Scientist: The starting design is an 85-residue minibinder against a winged helix-turn-helix domain-containing protein from Burkholderiales.

Target: MSNPISPDKMAALIEVRDLFPGLDSKSQCSRVLEFLQRGFMLSTFEGSRHLDVYHCPARILQLRAAGHNIITHWVTVETESGNPHRVGNYLLMRGEVQHAA

Starting design: SNMTLSEIVKKYLKKFAKVIKKYPNISVKEFLEKIIDIGNQFFEDIEELDFSKLSKEDLELIKKIVEDPPKAFKKAYKYLKKLLQ

Predicted starting complex, target first:
Amino acid sequence: MSNPISPDKMAALIEVRDLFPGLDSKSQCSRVLEFLQRGFMLSTFEGSRHLDVYHCPARILQLRAAGHNIITHWVTVETESGNPHRVGNYLLMRGEVQHAA
Amino acid sequence: SNMTLSEIVKKYLKKFAKVIKKYPNISVKEFLEKIIDIGNQFFEDIEELDFSKLSKEDLELIKKIVEDPPKAFKKAYKYLKKLLQ
């Protein structure tokens, strides 16, 4: 169960989803990047629920390879089976990371 | 936490196999929907790899899987369905 999303964050999610419609990875990367550029943190769950981003961590890997300085804040949650696992929460920082070789 | 790419792949094929064993008649569409969380865990484990130490072959494999996860996971589904029939 996730925390409530603020009205400003929810409005941004809706706007960004509509700006870059599509199911391909390029469209999904555009949605994730635009949303992060607005200064919000994006969880993997918020990506799938509100941005139509099926595998948010895969998009983060692509965006990092493209040079975006995205940090991961890990949050531990329990699955339905009761086993804990980590879920990524992503934030874009100023300044670019060196491109992966 | 210092798993190799091969060890990560094996870990998640086992998790996918458990889903197919639990739901033997699962379609590929239902499978892809059911394993979204497992797939995200796979990519989260990939995030912890030291990419500077990966071979060119491993990097290309990761790139293919990352670019089109449904396609990669569909290949895993087909492989496992044949293996487990």

How does it sit?

Colleague: Its second helix supplies most of the contacts. Binder N40, F43, I46 and E47 lie along target H55 and the helix containing P57, A58 and L61, while binder Q41, E44 and E48 reach the strands carrying W74, H85 and R86. Binder V66 and E67 meet the target around Q62, and binder P69 and F73 rest against target H55. All structures and outcomes here are computed predictions, not measurements.

Scientist: Binder F43 sits against target H55, P57 and A58. Is F43→W predicted to improve on the starting design?

Colleague: No, it is a large step backward. The mutant has no reliable bound arrangement, so there are no new contacts to read. The larger indole may not fit where the phenyl ring does.

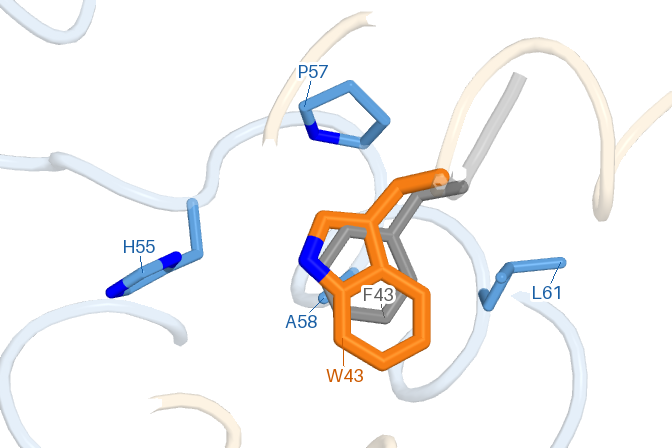
F43→W beside target H55, P57, A58 and L61, with the old side chain gray, the new one orange and target residues blue. The close-ups each come from a single predicted structure, whose polar contacts are dashed; a bond that most other predictions lack is treated as absent in the text.

Scientist: Binder V66 touches target A58, L61 and Q62, and its backbone hydrogen-bonds to R59. Does predicted binding drop with V66→E?

Colleague: Yes, sharply, and the binder cannot be placed with confidence. Pressing a carboxylate against alanine and leucine probably strips away its water with little in return.

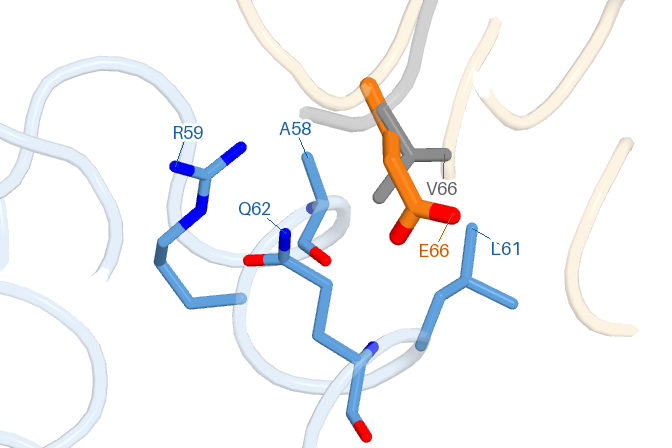
V66→E with target A58, R59, L61 and Q62.

Scientist: Binder E48 lies against target R86 and forms a salt bridge with it. How would you classify predicted binding after E48→D?

Colleague: Essentially unchanged. Aspartate loses the packing but keeps the salt bridge, suggesting that charge matters more than length here. E48 stays.

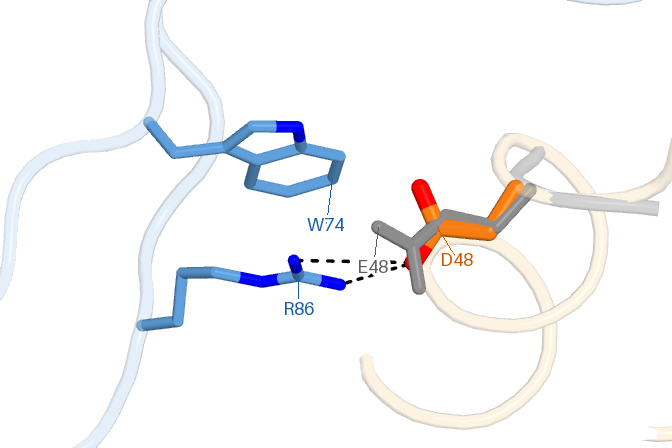
E48→D near target W74 and R86.

Scientist: Binder E44 contacts target P57 and W74 and hydrogen-bonds to the backbone of G88. True or false: E44→K is expected to favor binding.

Colleague: False; it is expected to disfavor binding heavily, and no dependable complex emerges. Lysine cannot accept a hydrogen bond as glutamate can, and its positive charge may be unwelcome near target R86.

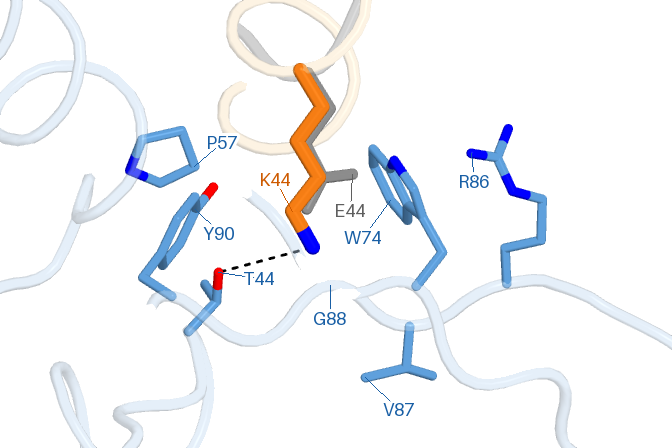
E44→K among target P57, W74, R86 and G88.

Scientist: Back to binder F43, against target H55, P57 and A58. Is the F43→N mutant predicted to bind worse?

Colleague: Yes, far worse, again with the binder's placement uncertain. Small, polar asparagine probably cannot cover that patch. Together with the tryptophan result, this suggests that both size and hydrophobicity matter.

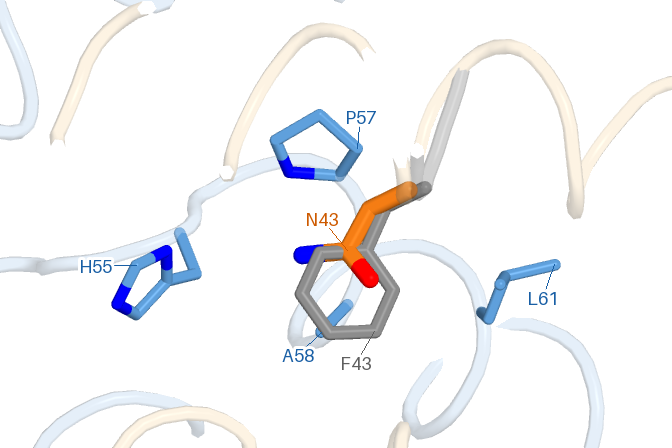
F43→N beside target H55, P57, A58 and L61.

Scientist: Binder N40 nestles against target T44, H55 and P57, hydrogen-bonding to H55. Does N40→H represent a predicted improvement?

Colleague: No, a severe regression, with no trustworthy bound structure. The ring may be too bulky for this spot, or unable to reproduce the amide's hydrogen-bond geometry.

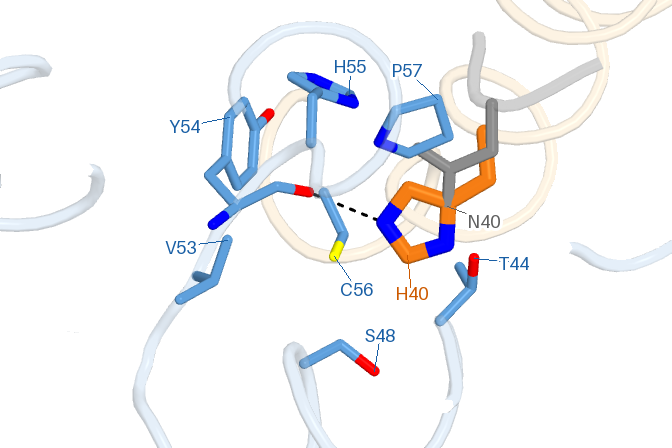
N40→H surrounded by target T44, Y54, H55 and P57.

Scientist: Binder K15, in the first helix, has no steady contact with the target. Is K15→D predicted to beat the best design so far, still the original?

Colleague: Yes, it is an improvement and is carried forward. D15 makes no steady contact either. Elsewhere, binder F43 gains contact with target L61, while binder E67 trades its hydrogen bonds to target S25 and Q62 for a backbone one to S25. These shifts don't clearly explain the gain. Less positive charge might suit an arginine-bearing surface, but that is conjecture.

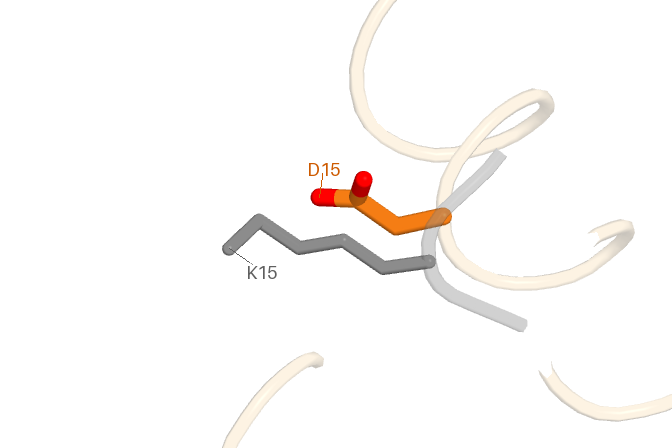
K15→D, with no target residue close enough to be drawn.

Scientist: Binder E44 still touches target P57 and W74 and bonds to the G88 backbone. With D15 in place, does predicted binding drop on adding E44→Y?

Colleague: No, it climbs, making this the best design so far. Tyrosine keeps those contacts, spreads onto target R86, V87 and G88, and hydrogen-bonds to target T44. Binder D37 now reaches target H85 and binder Q41 bonds to the R86 backbone, though binder E47 lets go of target Y90. The ring probably fills the space between the target's helix and strands while its hydroxyl preserves polar bonding.

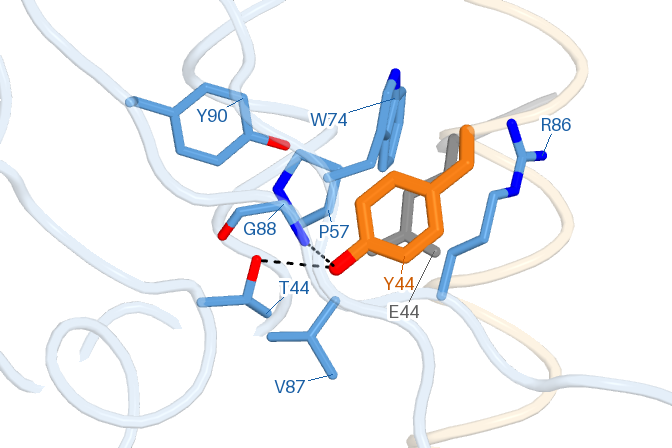
E44→Y among target T44, P57, W74, R86, V87 and G88.

Scientist: Binder V66 rests on target A58, L61 and Q62. With V66→M, is predicted binding increased, decreased or unchanged?

Colleague: Decreased. Methionine retains target A58, L61 and the backbone bond to R59, but loses Q62, while binder N40 gains contact with target T44. A long, flexible side chain may settle less well here than a compact one.

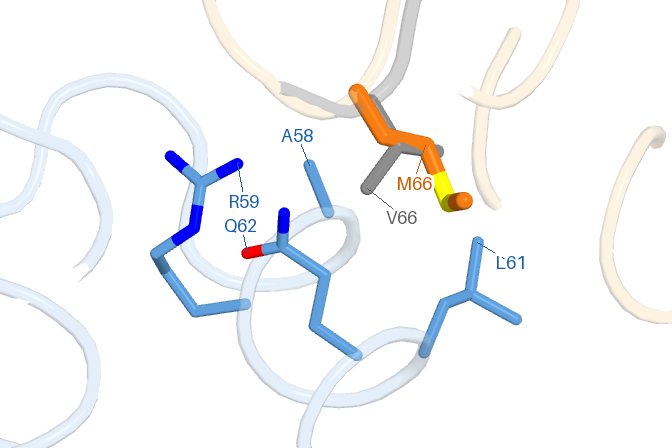
V66→M with target A58, R59, L61 and Q62.

Scientist: At that same valine, true or false: V66→L is expected to favor binding over the best design so far.

Colleague: False; predicted binding is about the same. Leucine reproduces valine's contacts with target A58, R59, L61 and Q62, so its extra carbon seems tolerated but adds nothing. Valine stays.

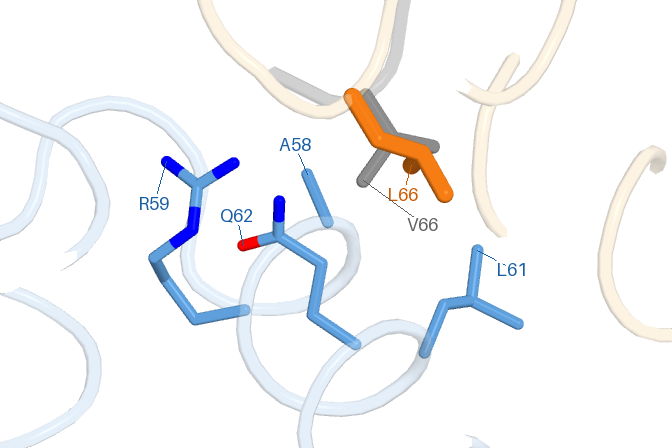
V66→L with target A58, R59, L61 and Q62.

Scientist: Binder G39 only grazes target H55. Is the G39→Q mutant predicted to be worse at binding?

Colleague: Yes, much worse. Glutamine makes its own hydrogen bond to target H55, but binder N40 loses its bond to that histidine and binder I36 loses contact with it. Binder E67's bond to target S25 also goes. Glycine probably leaves room for H55 to sit among its other partners.

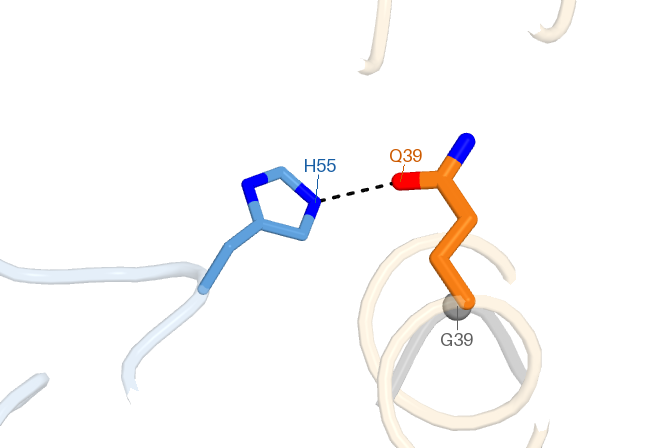
G39→Q next to target H55.

Scientist: Binder P69, in the fourth helix, also leans on target H55. Does P69→Y improve predicted binding?

Colleague: No, it is a regression. Tyrosine still touches H55, and binder I36 and N40 make new contacts with it, but N40 loses its hydrogen bond there. Binder E67 loses its bonds to target S25 and Q62, and binder K11 comes near the similarly charged target R86. The bulky ring may nudge the binder out of position.

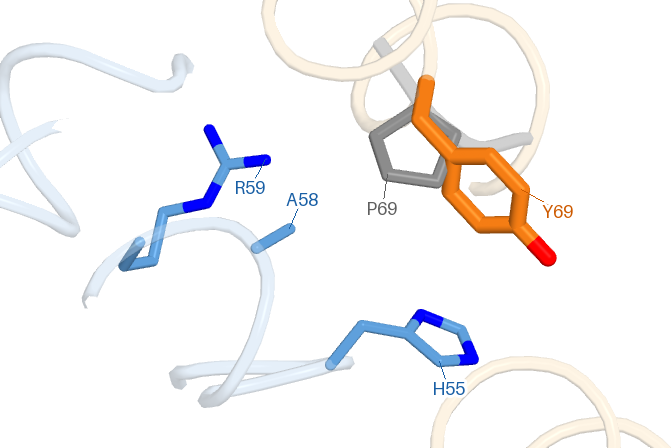
P69→Y near target H55, A58 and R59.

Scientist: Consider binder V66 on target A58, L61 and Q62 again. Is V66→T predicted to improve on the best design so far?

Colleague: Yes, an improvement, and it joins D15 and Y44. Threonine keeps target A58, L61 and the backbone bond to R59. Binder E47 regains its packing and hydrogen bond with target Y90 but leaves W74, and binder E67 loses its bonds to target S25 and Q62. Threonine, like methionine, gives up Q62, so that loss alone cannot explain methionine's result. A valine-like shape with an uncharged hydroxyl may suit this partly polar spot, though the contacts don't settle it.

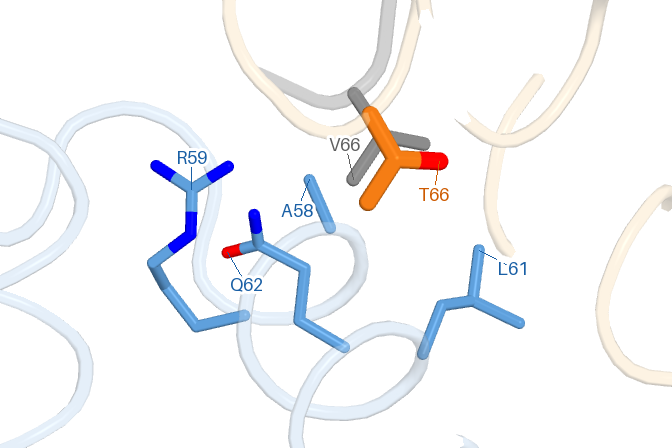
V66→T with target A58, R59, L61 and Q62.

Scientist: Binder E47 touches target L61 and Y90, forms a salt bridge with R64 and hydrogen-bonds to T72 and Y90. Does predicted binding drop with E47→D?

Colleague: No, it holds roughly steady. Aspartate gives up target L61 and Y90 but picks up W74 and keeps R64 and T72. Those retained polar links may be the ones that matter most. E47 stays.

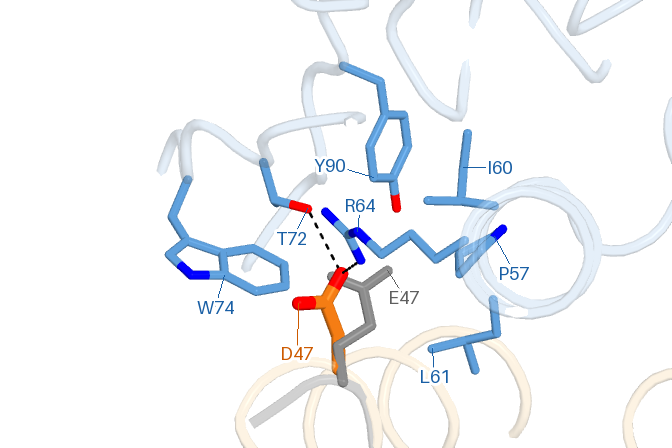
E47→D among target L61, R64, T72, W74 and Y90.

Scientist: Binder Y44 covers target P57, W74 and R86 through G88, with hydrogen bonds to target T44 and the G88 backbone. How would you classify predicted binding after Y44→E?

Colleague: Greatly decreased. Glutamate keeps target P57, W74 and the G88 backbone bond, but loses the broader packing and the bond to target T44. Binder I36 also slips off target H55. Binder E47 and E48 gain packing on target W74 and R86, respectively, which apparently cannot replace the ring. Tyrosine thus remains favored with T66 present.

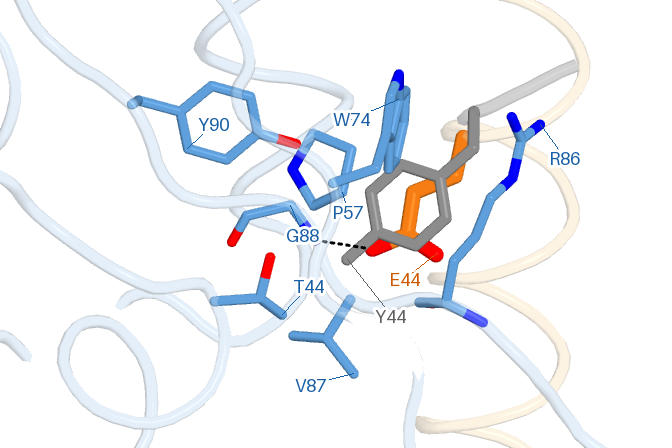
Y44→E among target T44, P57, W74, R86, V87 and G88.

Scientist: In the best design so far, binder E67 just brushes target S25, R59 and Q62. True or false: E67→T is expected to favor binding.

Colleague: False; predicted binding is largely unaffected. Threonine only skims the same residues, suggesting that this position contributes little at this stage. E67 stays.

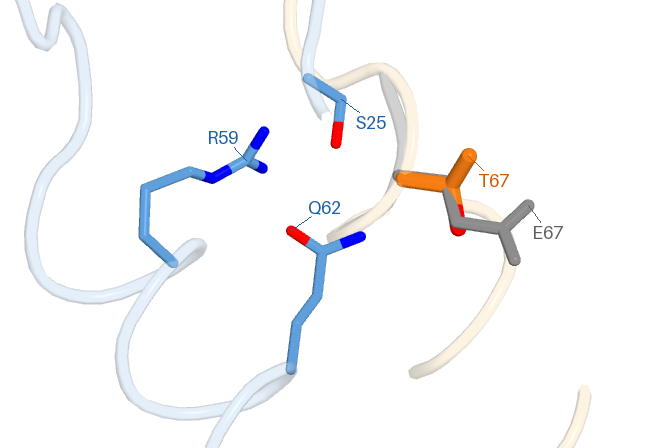
E67→T near target S25, R59 and Q62.

Scientist: Which design comes out best overall?

Colleague: The one with K15→D + E44→Y + V66→T. It is predicted to bind far better than the starting design, and its interface is modelled with confidence.

Final design: SNMTLSEIVKKYLKDFAKVIKKYPNISVKEFLEKIIDIGNQFFYDIEELDFSKLSKEDLELIKKITEDPPKAFKKAYKYLKKLLQ

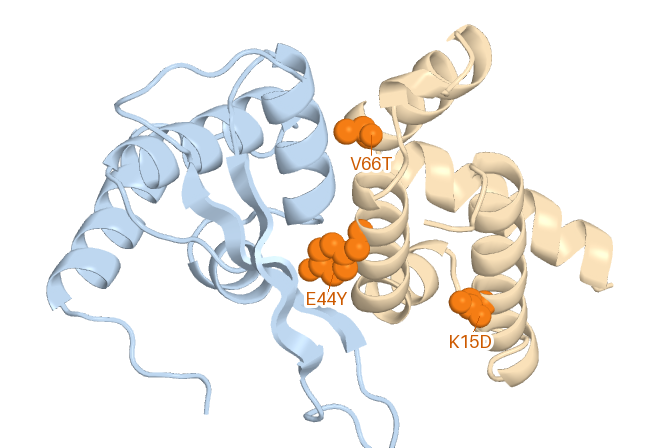
The whole final complex, with the target pale blue, the binder pale orange and side chains that differ from the start as orange spheres.

Scientist: So what does this target want from a binder?

Colleague: The predictions favor a second helix with closely fitted aromatic side chains: phenylalanine at binder 43 over target H55, P57, A58 and L61, and tyrosine at binder 44 reaching from P57 to W74 and the R86–G88 strand. They favor keeping binder G39, N40 and P69 small around target H55, with N40's hydrogen bond intact.

Target R64 and R86 pair with acids at binder 47 and 48, where either glutamate or aspartate serves. Target L61 gathers nonpolar contacts from binder I46 and F51, and beside it binder 66 does best with compact, uncharged threonine. Away from the interface, aspartate is favored over lysine at binder 15, for uncertain reasons.

The predictions argue against tryptophan or asparagine at binder 43, lysine or glutamate at 44, glutamate or methionine at 66, and extra bulk around target H55, even when it brings a new hydrogen bond.